# Reading a nanobody interface with CutC, mutant by mutant

The starting design is a nanobody that rests its CDR2, CDR3 and part of its framework against surface loops of bacterial CutC, a PF03932 family protein. Every structure and binding outcome described here is computed, not measured.

Target: MDWIDPLTTETRLPLIEICVEGIDGLLAAQAAGADRVELCASLVEGGITPSLGTVRAALDQATVPFHVMVRPRGGDFLYSETEYRSMLADVAALRDLGVPGVVFGCLNADGTIDEKRMGELTEAAGPLNVTCHRAFDMTRDPAEALEALIRCKVGRVLTSGQRDSAIEGLPLLADLVRQAGDRIIILGCGGLDLANIAEVRRKTGLAEMHFAALKDVPSTMRYRNPKVGMGGSDLDREYRNTLTDTPLVAATIAAAKA

Starting nanobody: EVQLLESGGGEVQPGGSLRLSCAASGFTLRTYNVSWYRQAPGKQREWVSVIKRGDYTLYAESVKGRFTISRDNAKNTLYLQMSSLRAEDTAVYYCAKLPEKPPKSGEPPFWYWGQGTLVTVKP

Numbering runs sequentially along each chain, without an antibody scheme. Binder W47, V50, K52 and L58 gather around the target's G126–P127 loop, while binder Y56 lies against target K153 and binder N33 hydrogen-bonds to target N129. In CDR3, F110 nestles near target P65, and W111 hydrogen-bonds to the backbone of target G98.

All mutations are in the binder. Each mutant is built from and compared with the reference, the best design so far.

## L58F and P109A

What follows from an aromatic ring in CDR2 and one proline fewer in CDR3?

Result: The modelled interaction gets much stronger, and this mutant becomes the reference. Where leucine touched target G126, F58 spans target T122, E123 and K153. A109 settles against target T63, whereas proline only grazed target A62. Both plausibly improve the fit, but their shares cannot be separated.

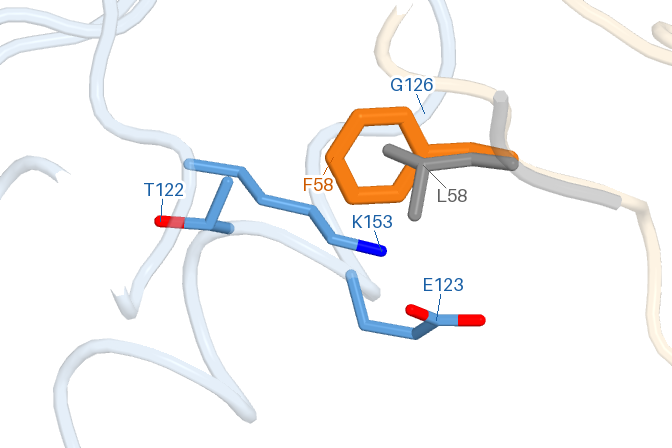
L58F beside target T122, E123, G126 and K153, with the old side chain gray, the new one orange and target residues blue. Each close-up shows one of several predicted models, with close polar atoms joined by dashes; the text follows the consensus of the predictions, so the two can differ.

## F27R and K52T

How does the binder fare with arginine in CDR1 and threonine in CDR2?

Result: The calculation strongly disfavors the pair and finds no reliable binding arrangement. F27 had no stable contact, but K52 hydrogen-bonded to the backbone of target G126 and L128. Threonine is probably too short to do so, although F27R may also disturb CDR1.

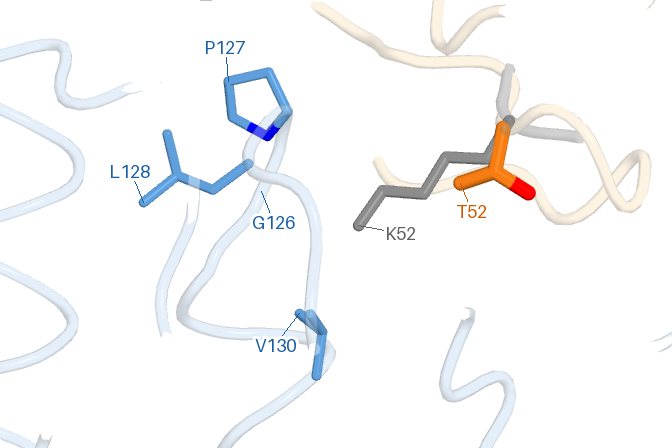
K52T with target G126, P127, L128 and V130.

## Y32A

Does it matter if a CDR1 tyrosine shrinks to alanine?

Result: The mutation is favored by the calculation and joins the reference. Neither side chain touches the target consistently, so the contacts do not explain the gain.

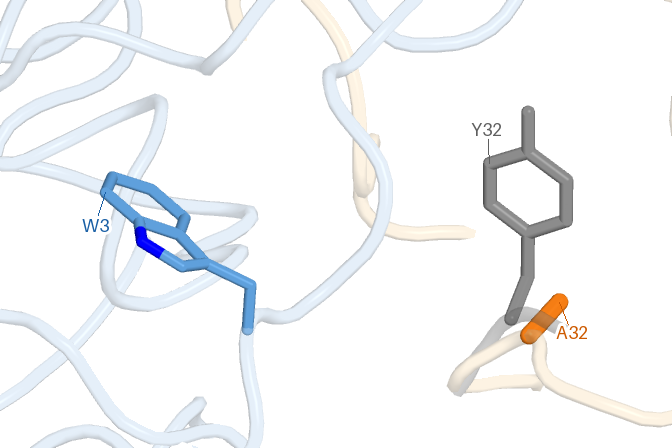
Y32A with target W3.

## K52W and Y56D

What if CDR2 trades lysine for tryptophan and tyrosine for aspartate?

Result: The modelled interaction is about unchanged, and the reference stays. W52 keeps a hydrogen bond to the backbone of target G126 and leans on target T122 and K153, while D56 forms a salt bridge with that lysine. The binder shifts and its N33 loses its hydrogen bonds, perhaps cancelling these gains.

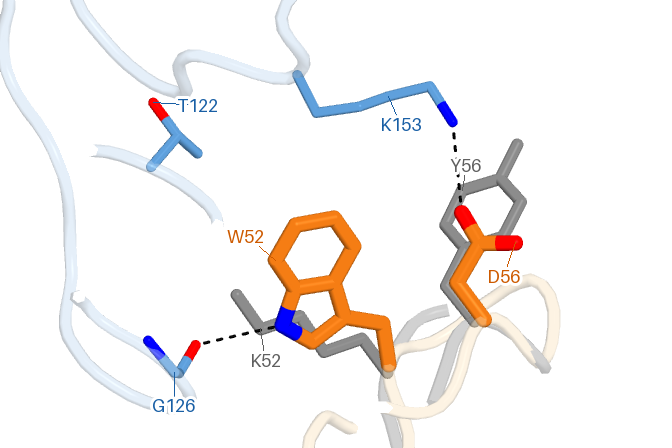
K52W and Y56D near target T122, G126 and K153, with the old binder laid onto the new pose.

## R30Y and F58E

Suppose CDR1 takes a tyrosine and CDR2 a glutamate: what happens?

Result: The modelled interaction gets much weaker. Position 30 only brushes target D182 either way. E58 gives up the ring's contacts with target T122 and K153 and puts negative charge beside target E123, making repulsion and lost packing likely causes.

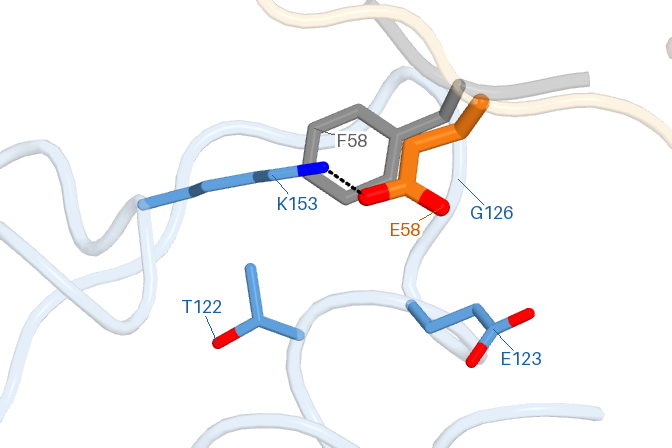
F58E among target T122, E123, G126 and K153.

## P102Y

How is a tyrosine received in place of this CDR3 proline?

Result: It is disfavored by the calculation. Y102 still meets target D35 and adds target V64, but binder N33 loses its hydrogen bond to the backbone of target P127. Proline's rigidity may matter more here than extra surface.

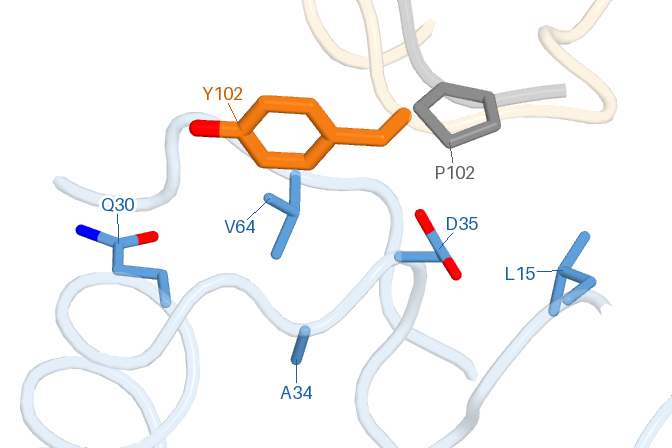
P102Y near target A34, D35 and V64.

## L98P and A109S

What do a proline and a serine bring to CDR3?

Result: The calculation shows no clear preference, so neither is kept. Leucine's packing against target P100 and L128 gives way to glancing contacts, and S109 lets go of target T63 and V64. Binder P99 now meets target P65 and P100, possibly compensating.

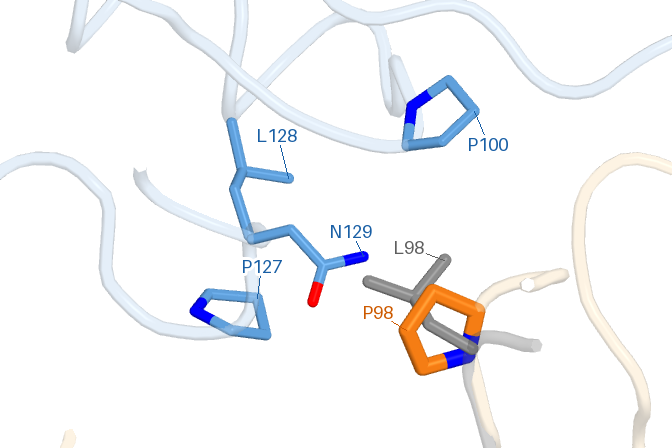
L98P with target P100, P127, L128 and N129.

## Y56M and L98F

What happens when CDR2 loses an aromatic ring and CDR3 gains one?

Result: The modelled interaction weakens. M56 still lies against target K153, while F98 keeps target P100 but loses target L128. The rigid ring may fit there less well than leucine, though the missing tyrosine could also matter.

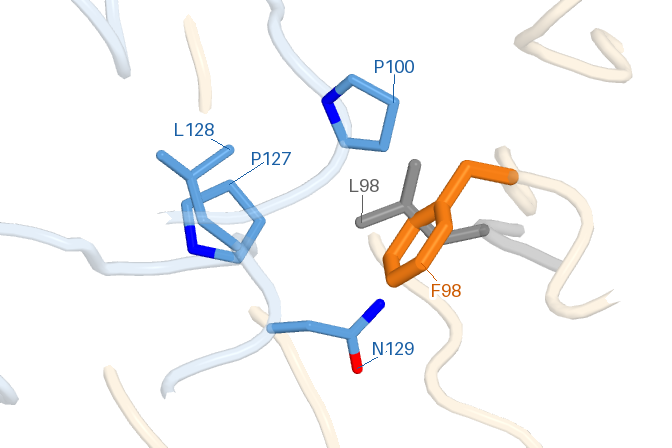
L98F beside target P100, P127, L128 and N129.

## Y56Q and A109L

How do a polar glutamine in CDR2 and a bulkier leucine in CDR3 perform?

Result: This mutant is strongly disfavored by the calculation. Q56 retains target K153, and L109 touches target T63 but no longer V64. The binder moves, breaking the hydrogen bonds of its N33. Leucine may be too large for alanine's spot, but its effect is not isolated.

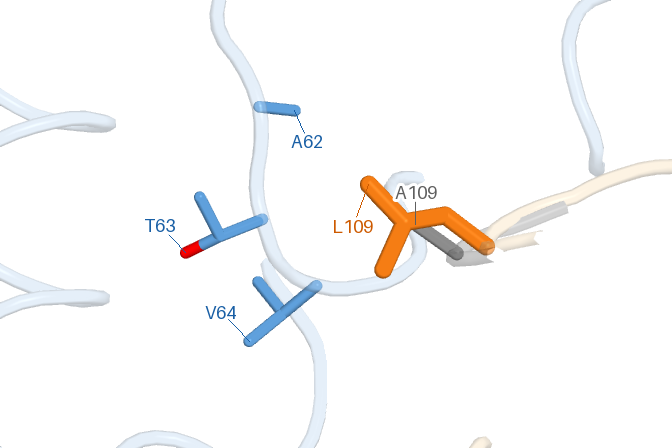
A109L with target A62, T63 and V64.

## Y56I and L98M

What about branched isoleucine in CDR2 with flexible methionine in CDR3?

Result: A weaker modelled interaction follows. Both positions keep their partners, yet the binder shifts, separating its N33 from target N129 and its R53 from target I185. Side-chain shape apparently influences how the whole nanobody sits.

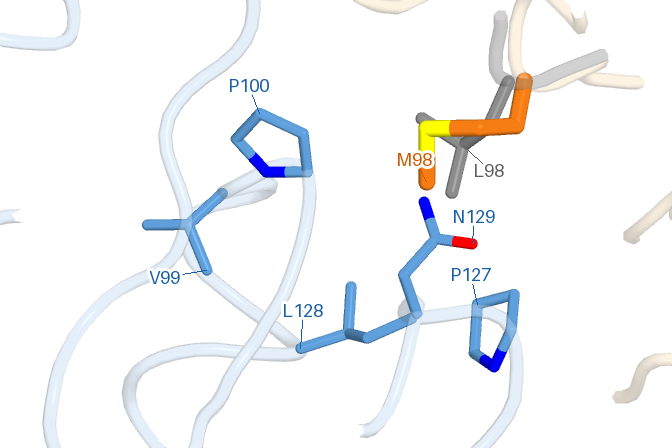
L98M near target P100, P127 and L128.

## F58Q and W111L

What if aromatics in CDR2 and CDR3 become glutamine and leucine?

Result: The modelled interaction becomes far weaker. Q58 trades broad packing for a hydrogen bond to the backbone of target E123. L111 lacks tryptophan's ring NH for bonding to target G98, and it also leaves target P127. Either loss could be costly.

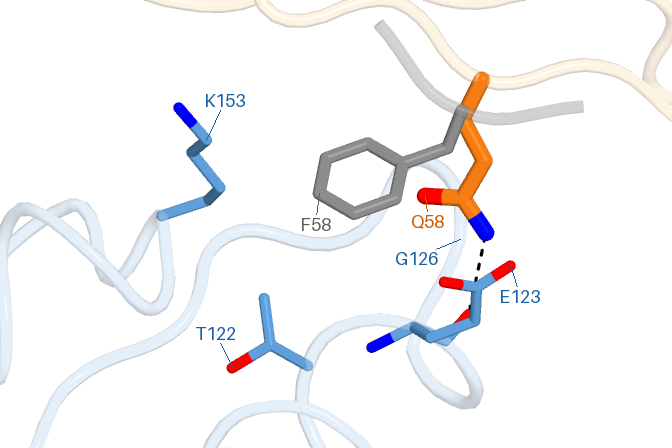
F58Q with target T122, E123, G126 and K153.

## F58Q and W111F

How does the same glutamine fare when position 111 stays aromatic?

Result: The calculation again strongly disfavors the mutant. Q58 rests only on target E123, and F111, unable to donate a side-chain hydrogen bond, just skims target G98. A ring at 111 is not enough to rescue this pairing.

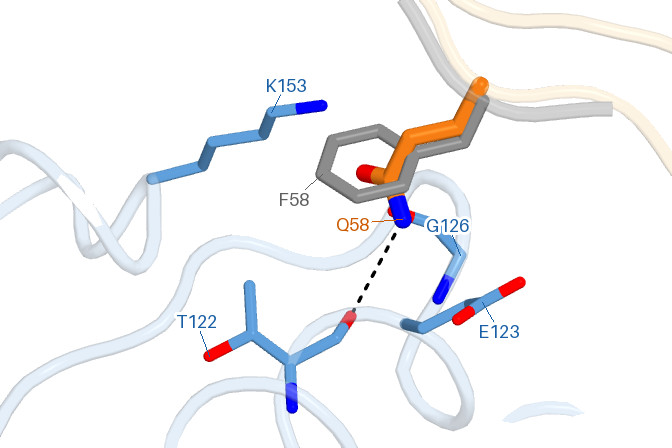
F58Q in this mutant, beside target T122, E123, G126 and K153.

## P99A and E100L

What comes of replacing neighboring proline and glutamate in CDR3 with alanine and leucine?

Result: The modelled interaction gets weaker. Both positions touch the target only lightly, before and after. However, the binder shifts, with P102 leaving target D35 and A109 leaving target T63, which suggests an indirect effect through loop shape.

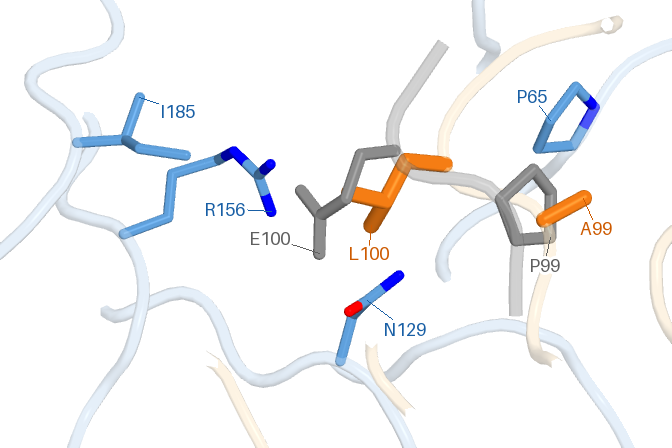
P99A and E100L with target P65, N129, R156 and I185.

## V50L and Y56I

How does CDR2 respond to leucine for valine and isoleucine for tyrosine?

Result: The pair is heavily disfavored by the calculation. L50 reaches target G126 as well as P127, but I56 loses target K153, and the repositioned binder loses the hydrogen bonds of its N33. The longer leucine may push the binder out of place.

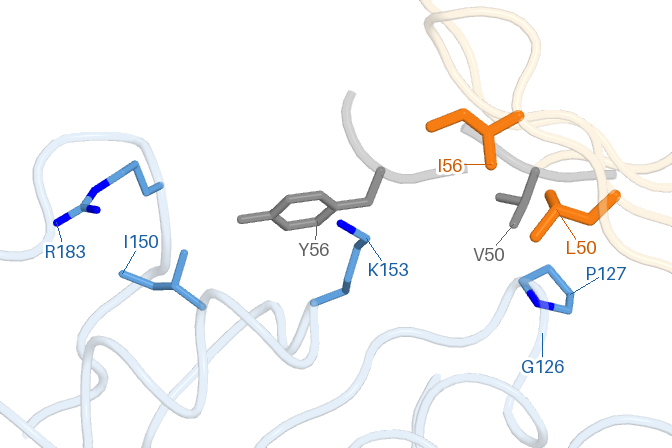
V50L and Y56I with target G126, P127 and K153.

## Y56R and P103N

What do arginine in CDR2 and asparagine in CDR3 change?

Result: The modelled interaction weakens sharply. R56 loses tyrosine's contact with target K153, plausibly because positive charges repel. Position 103 remains peripheral, though removing proline may loosen the loop. The binder shifts, and its K52 leaves target P127.

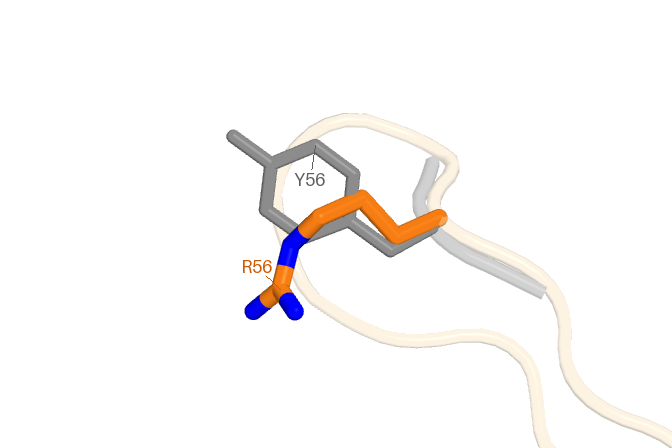
Y56R with the old binder laid onto the new pose and no target residue close enough to draw.

## L98P and F110Y

What happens in CDR3 when proline at 98 accompanies an added hydroxyl at 110?

Result: The calculation favors this mutant, which becomes the reference. P98 keeps target P100 but releases L128, and Y110 loses phenylalanine's steady contacts around target P65. Meanwhile, binder P99 settles on target P65 and P100, and binder E100 hydrogen-bonds to target N129. A reseated CDR3 may explain the gain, with neither mutation credited alone.

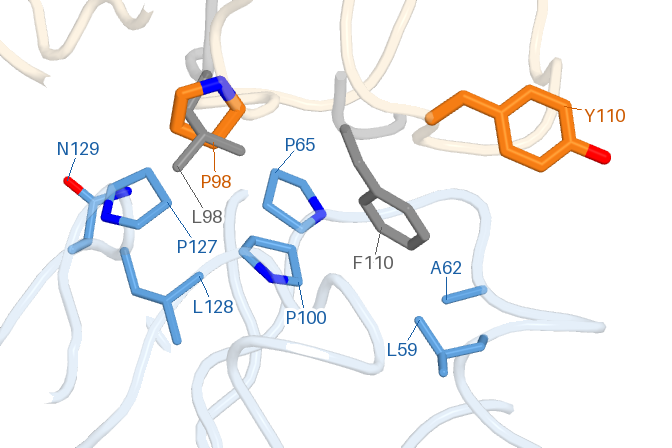
L98P and F110Y with target L59, A62, P65, P100 and L128.

## The resulting design

The best design overall carries Y32A, L58F, L98P, P109A and F110Y, and its modelled interaction is much stronger than that of the start.

Final nanobody: EVQLLESGGGEVQPGGSLRLSCAASGFTLRTANVSWYRQAPGKQREWVSVIKRGDYTFYAESVKGRFTISRDNAKNTLYLQMSSLRAEDTAVYYCAKPPEKPPKSGEPAYWYWGQGTLVTVKP

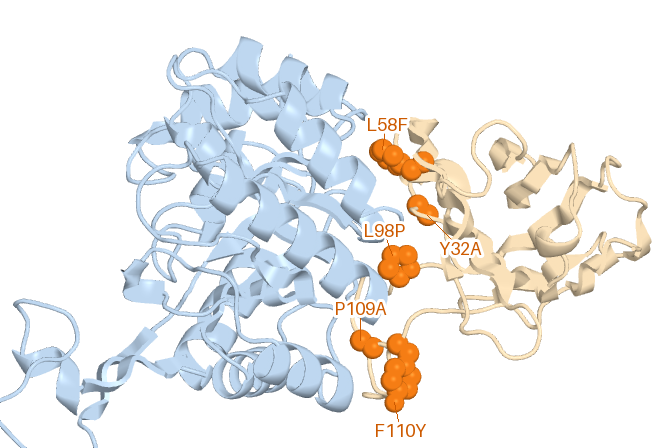
The final complex, with the target pale blue, the binder pale orange and side chains that differ from the start as orange spheres.

## What the predictions favor against CutC

In CDR2, the predictions favor phenylalanine at 58 across target T122, E123 and K153, compact valine at 50, and a side chain at 52 long enough to hydrogen-bond to the backbone of target G126. Tyrosine suits 56, although aspartate ties when paired with W52.

In CDR3, they favor small alanine at 109 beside target T63, tryptophan at 111 bonding to target G98, and prolines at 99 and 102, plus 98 when paired with Y110. In CDR1, alanine is preferred to tyrosine at 32.

They argue against negative charge near target E123, positive charge at binder position 56, and changes that pull binder N33 away from the target. Most of these preferences come from paired mutations, so they are firmest for the combinations tried.